Engineer: The site on this 2'-5' RNA ligase family protein from Pelagibius sp. mixes charged side chains, exposed backbone and hydrophobic patches. A binder has to cover the greasy parts without leaving buried polar groups short of partners.

The target is: MTNFIVCYPQLSARNRQWIDRVRRNNDPQAEAIAPHVTLVFGFTEVERESLEEHLRERAAVQAPIAATFSALECHKGVREEAYYAYLMPARGRIALTALHDQLHRGVLADEKFGAPVYVPHVTLARSRSRAAIETLIASLTLPERGIAAVLPALTWVAADDGTIRDLAVFPFAGKPKAAHR

The starting minibinder, of 70 residues, is: MTREEFFEKFFSIIDRIAERNGKVEKEEYIKVVEELLDEYGDDFSPEAQKRILRMLRSYYVRNLAEEFKI

Analyst: All structures and binding outcomes here are computed, and none is measured. Each design is made from the best one so far, the baseline, and compared with it.

Engineer: What does Y59E do in the binder's third helix?

Analyst: Tyr59 hydrogen-bonds to target Arg79 and lies against target Phe113 and Gly114. With glutamate, predicted binding is greatly reduced, and no reliable pose emerges. Glutamate could pair with arginine, but it probably cannot replace the ring's packing.

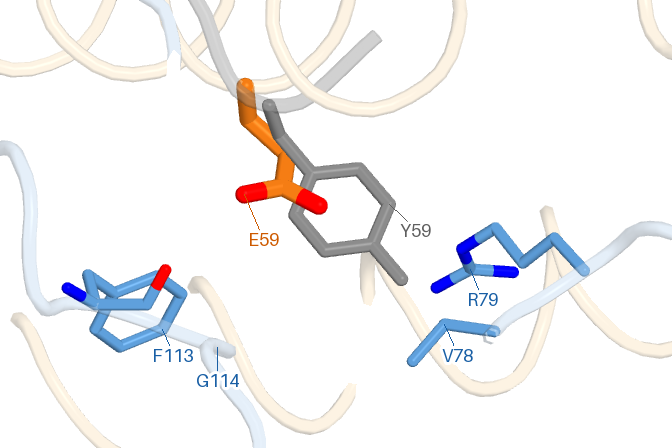
Y59E beside target Val78, Arg79, Phe113 and Gly114, with the old side chain gray, the new one orange and target residues blue. The close-ups each come from a single predicted structure, whose polar contacts are dashed; the discussion ignores those that don't recur across predictions.

Engineer: And K23F/V61P?

Analyst: Binder Lys23, in a loop, grazes target Arg79, while Val61, in the third helix, rests on target Thr2, Gly42 and Thr44. The design comes out far behind in the prediction, with no dependable placement. Proline may distort the helix, though neither replacement is tested alone.

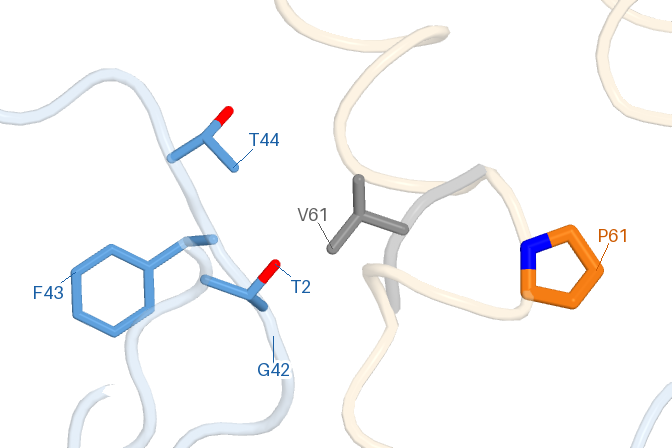
V61P laid onto the earlier pose, near target Thr2, Gly42, Phe43 and Thr44.

Engineer: What about R62V, one position along?

Analyst: Arg62 forms a salt bridge with target Glu111, hydrogen-bonds to the target backbone at Glu111 and Phe113, and covers target Phe41 and Gly42. The modelled interaction gets much weaker, and the pose is uncertain. Valine has neither the reach nor the charged, hydrogen-bonding tip that this network seems to need.

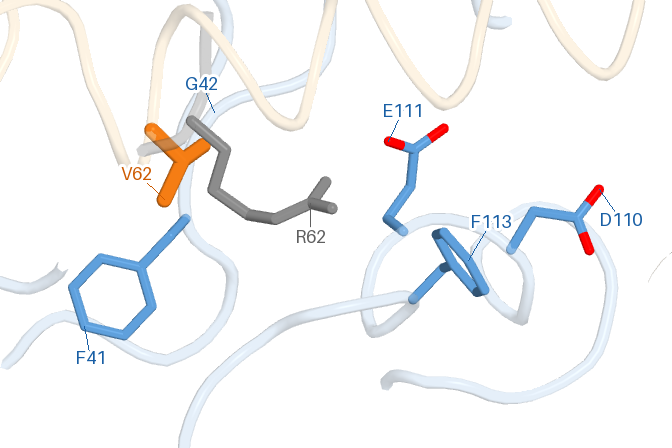
R62V among target Phe41, Gly42, Asp110, Glu111 and Phe113.

Engineer: How does S58P fare in that helix?

Analyst: Ser58 hydrogen-bonds to target Glu111. The design is predicted to bind far more weakly and cannot be placed with confidence. Proline removes both the hydroxyl and a backbone hydrogen-bond donor, so the lost contact or a disturbed helix could be responsible.

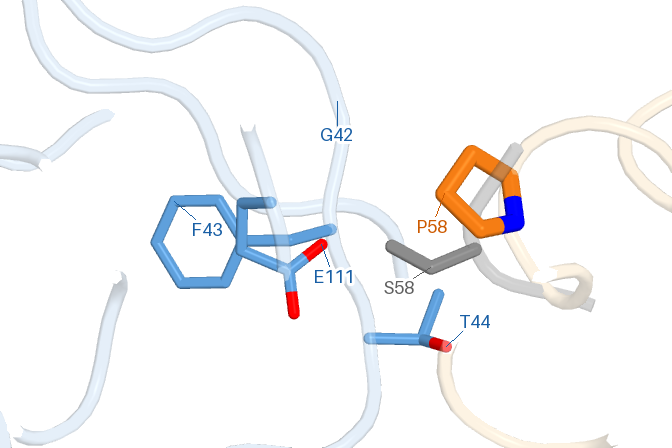
S58P laid onto the earlier pose, near target Gly42, Phe43, Thr44 and Glu111.

Engineer: What happens with F11S/L56D?

Analyst: Phe11 in the binder's first helix and Leu56 in its third both meet target Phe113, and Phe11 also touches target Arg79 and Gly114. Predicted binding is sharply reduced, leaving no trustworthy pose. Together, the polar replacements probably dismantle a hydrophobic seat for Phe113 and may loosen the binder's fold.

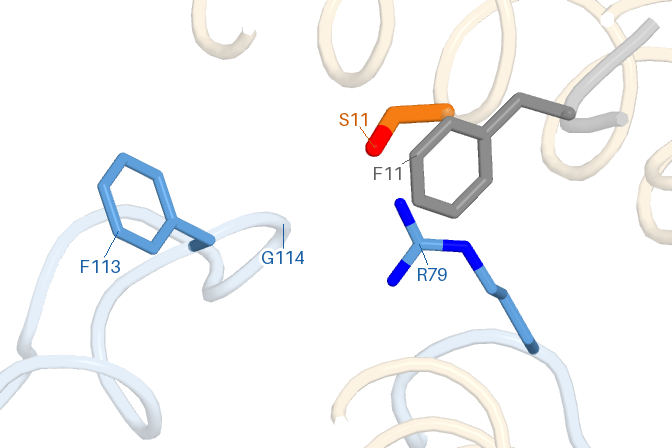
F11S beside target Arg79, Phe113 and Gly114.

Engineer: And N63L?

Analyst: Asn63, in the third helix, only brushes target Val78 and Pro116. Predicted binding is essentially unchanged, so the starting design remains the baseline. Leu63 settles against target Arg79 while binder Leu64 loses that contact, which suggests an even trade.

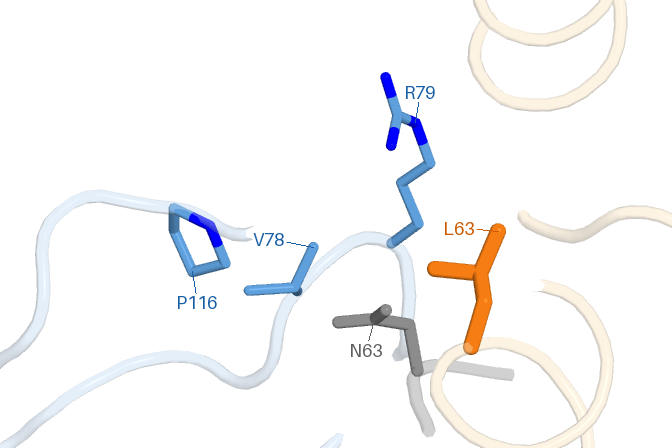
N63L near target Val78, Arg79 and Pro116.

Engineer: What comes of G22R/M55F/K69V?

Analyst: Binder Gly22, in a loop, pairs backbone to backbone with target Glu81. Met55, in the third helix, touches target Asp110 and Phe113. Lys69, in the tail, forms a salt bridge with target Glu80 and a backbone hydrogen bond to target Gln29. This design falls far behind in the prediction. Without a credible pose, the contacts cannot say which replacement matters.

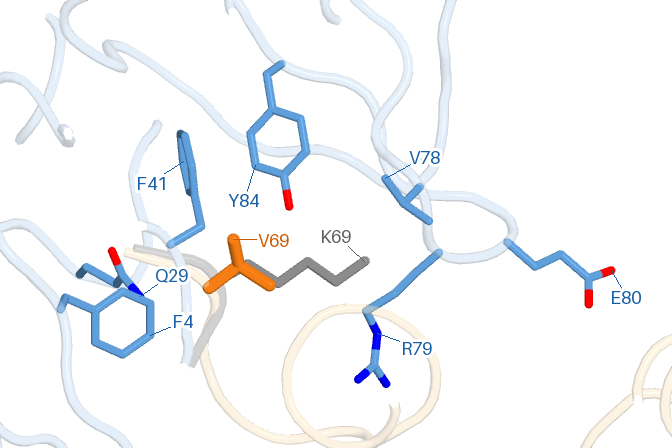
K69V with target Phe4, Gln29, Phe41, Val78, Arg79, Glu80 and Tyr84.

Engineer: What about N63Y/L64F?

Analyst: Asn63 has only its glancing contacts, and its helix neighbour Leu64 leans on target Arg79. The design comes out ahead in the prediction and becomes the baseline. Tyr63 meets target Val78 and hydrogen-bonds to target Arg79 and the Gly114 backbone, while Phe64 has no consistent contact. Binder Phe68 also gains target Asp160. Tyrosine's ring and hydroxyl plausibly offer what leucine at 63 cannot, but the gain belongs to the pair.

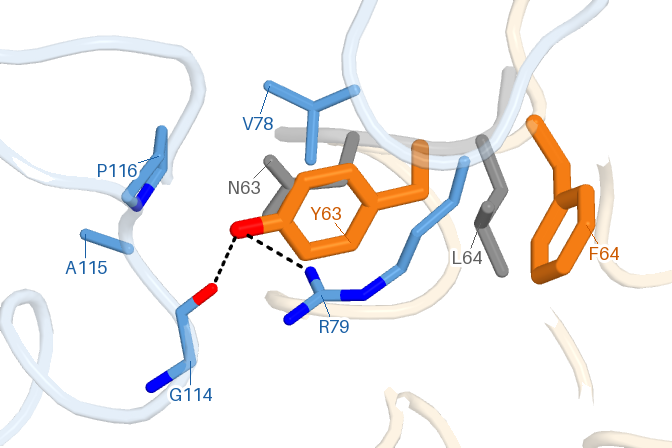
N63Y/L64F beside target Val78, Arg79, Gly114, Ala115 and Pro116.

Engineer: How does I70M do at the binder's tip?

Analyst: Ile70 nestles against target Phe4, His36 and Ile164, with its backbone hydrogen-bonded to target Thr38. The modelled interaction gets weaker. Methionine keeps those contacts and adds packing against target Ile33 and Thr38, but binder Tyr63 loses target Val78 and binder Phe68 loses target Asp160. A longer, more flexible side chain may fit here only at a cost elsewhere.

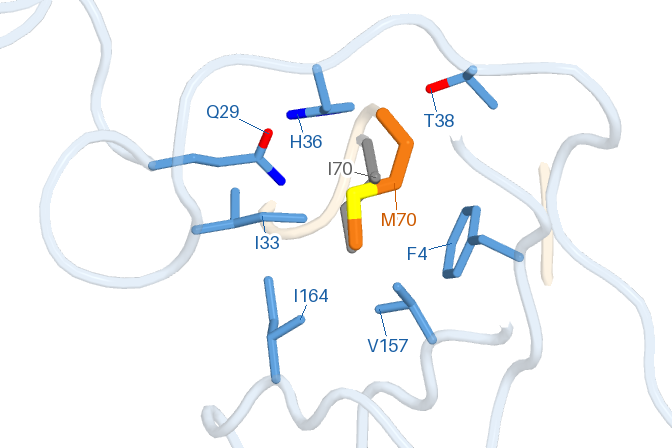
I70M among target Phe4, Gln29, Ile33, His36, Thr38, Val157 and Ile164.

Engineer: And R62S?

Analyst: In this baseline, Arg62 bonds to the target backbone at Phe41, Gly42 and Glu111 and keeps its salt bridge. With serine, the design is predicted to bind much more weakly. The pose shifts, leaving Ser62 skimming target Tyr8, Pro9 and Gln10. As with valine, a short neutral side chain apparently cannot anchor the helix, even when it is polar.

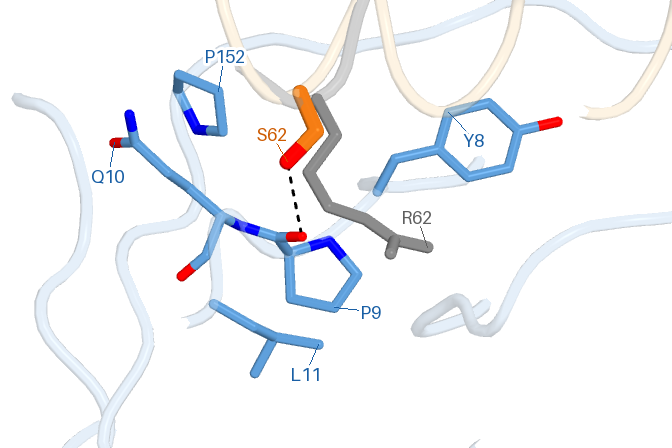
R62S with the old binder laid onto the new pose, near target Tyr8, Pro9, Gln10, Leu11 and Pro152.

Engineer: What does V24E do?

Analyst: Val24, in a binder loop, lies against target Arg79, and their backbones share a hydrogen bond. Predicted binding is reduced. Glu24 holds no lasting contact, and the binder's partners rearrange: Glu28 replaces Asp15 at target Arg79, while Val32 and Leu36 replace Phe7 and Phe11 at target Phe113. Valine likely helps keep this face aligned.

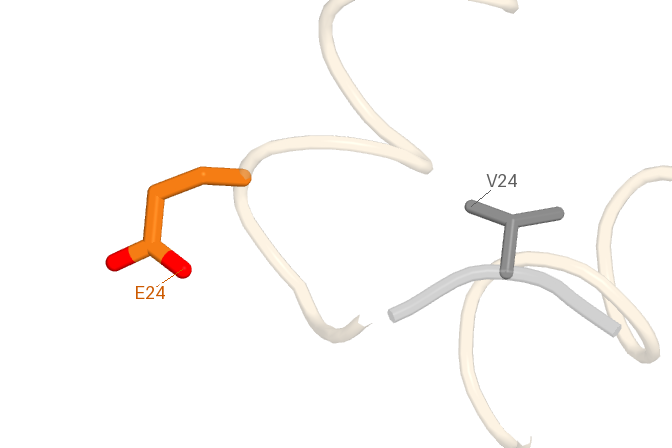
V24E with the old binder laid onto the new pose and no target residue close enough to draw.

Engineer: What about D15Q/E67K?

Analyst: Asp15, in the first helix, has that salt bridge with target Arg79, and the backbone of Glu67, in the tail, bonds to target Gln29. The design comes out about level in the prediction, so the baseline stays. Gln15 has no persistent contact and Lys67 scarcely reaches Gln29. Those interactions seem dispensable, unless the replacements offset each other.

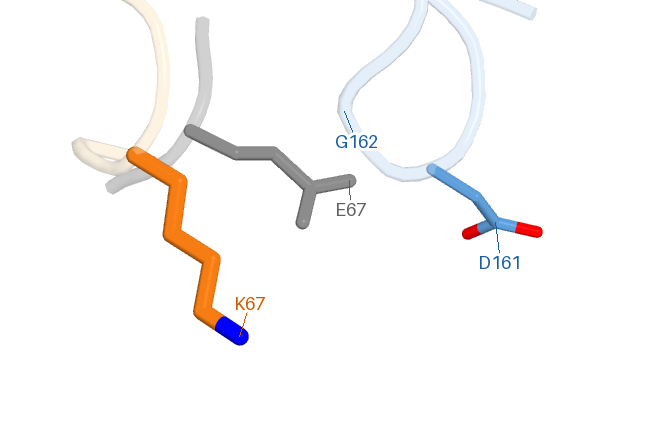
E67K near target Asp161 and Gly162.

Engineer: How does I70V fare?

Analyst: Ile70 still sits against target Phe4, His36 and Ile164. With valine, the design is predicted to bind more tightly and becomes the baseline. Val70 gives up Ile164 but keeps the others and the backbone bond to target Thr38. Binder Phe68 and Lys69 gain contacts with target Gln29, though Phe68 leaves target Asp160. Taken with methionine, this suggests that a compact side chain lets the tail seat better.

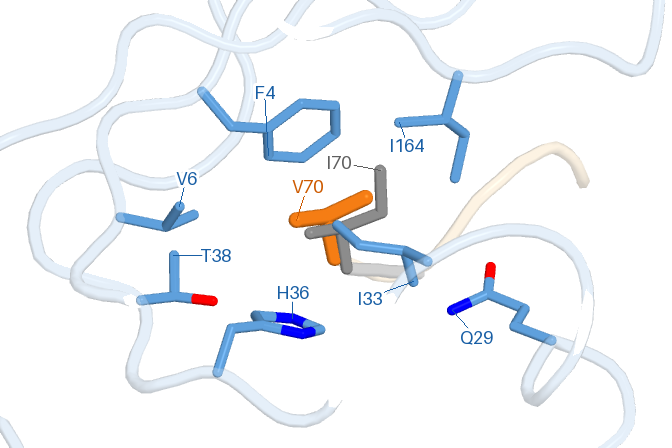
I70V among target Phe4, Val6, Gln29, Ile33, His36, Thr38 and Ile164.

Engineer: And K26E/D38E/D42E?

Analyst: All three sit in the binder's second helix, without regular target contact. The modelled interaction gets stronger, and the replacements are carried forward. The glutamates also stay clear of the target. Elsewhere, binder Ser58 gains a bond to the backbone of target Thr44, binder Tyr63 gains target Ala115 and Pro116, and binder Phe68 loses its packing against target Gln29. Added negative charge or a steadier helix might contribute, but direct contacts do not explain the result.

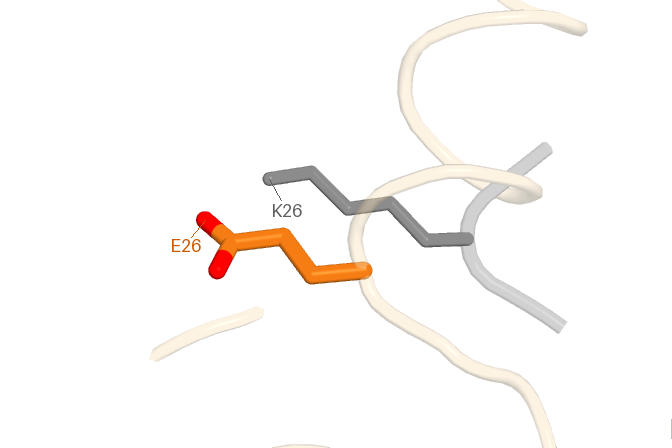
K26E, with no target residue near enough to draw.

Engineer: What happens with M55V/V61S/K69W?

Analyst: Binder Met55 touches target Asp110 and Phe113, and Val61 touches target Thr2. Lys69 pairs with target Glu80 and lies along target Tyr84. Predicted binding is greatly reduced. Val55 loses Phe113, Ser61 hydrogen-bonds to Thr2, and Trp69 spreads over target Pro28, Gln29, Tyr84 and Arg126 without the salt bridge. The first helix gains contacts, but the binder's Arg54, Leu56 and Tyr59 lose interactions with target Asp110, Phe113 and Arg79, respectively. The third helix's grip probably suffers, though no single replacement can be blamed.

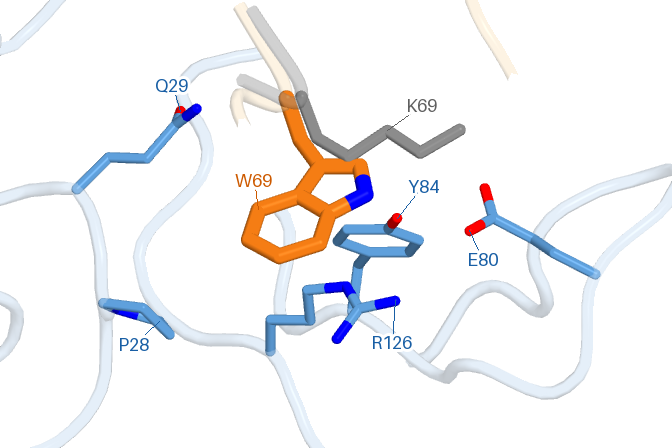
K69W beside target Pro28, Gln29, Glu80, Tyr84 and Arg126.

Engineer: Which design is best overall?

Analyst: The one carrying K26E/D38E/D42E/N63Y/L64F/I70V. It comes out far ahead of the start in the prediction, with a confidently modelled interface.

Its sequence is: MTREEFFEKFFSIIDRIAERNGKVEEEEYIKVVEELLEEYGEDFSPEAQKRILRMLRSYYVRYFAEEFKV

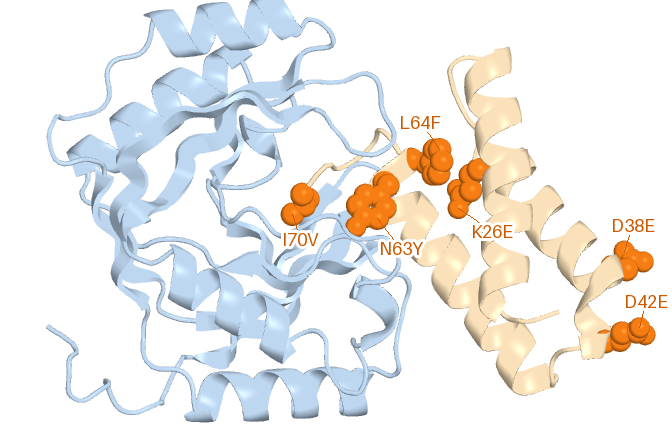
The final complex, with the target pale blue, the binder pale orange and side chains that differ from the start as orange spheres.

Engineer: So what does this target want from a binder?

Analyst: The predictions favor an unbroken third helix with arginine at 62, reaching target Glu111 and nearby backbone, and tyrosine at 59, spanning target Arg79 and Phe113. Binder Ser58 adds hydrogen bonds, while hydrophobic side chains at binder positions 7, 11, 55 and 56 surround target Phe113. In the binder, they also favor the aromatic pair Tyr63 and Phe64, valine over glutamate at 24, compact valine at 70 and, as a group, the second-helix glutamates.

They argue against short side chains at 62, glutamate at 59, proline in the contacting helix and methionine at 70. Polar residues at 11 and 56, or giving up binder Met55 and Lys69, also look costly, though that evidence comes only from combined replacements. Extra contacts at one position appear to help only when the rest of the interface stays seated.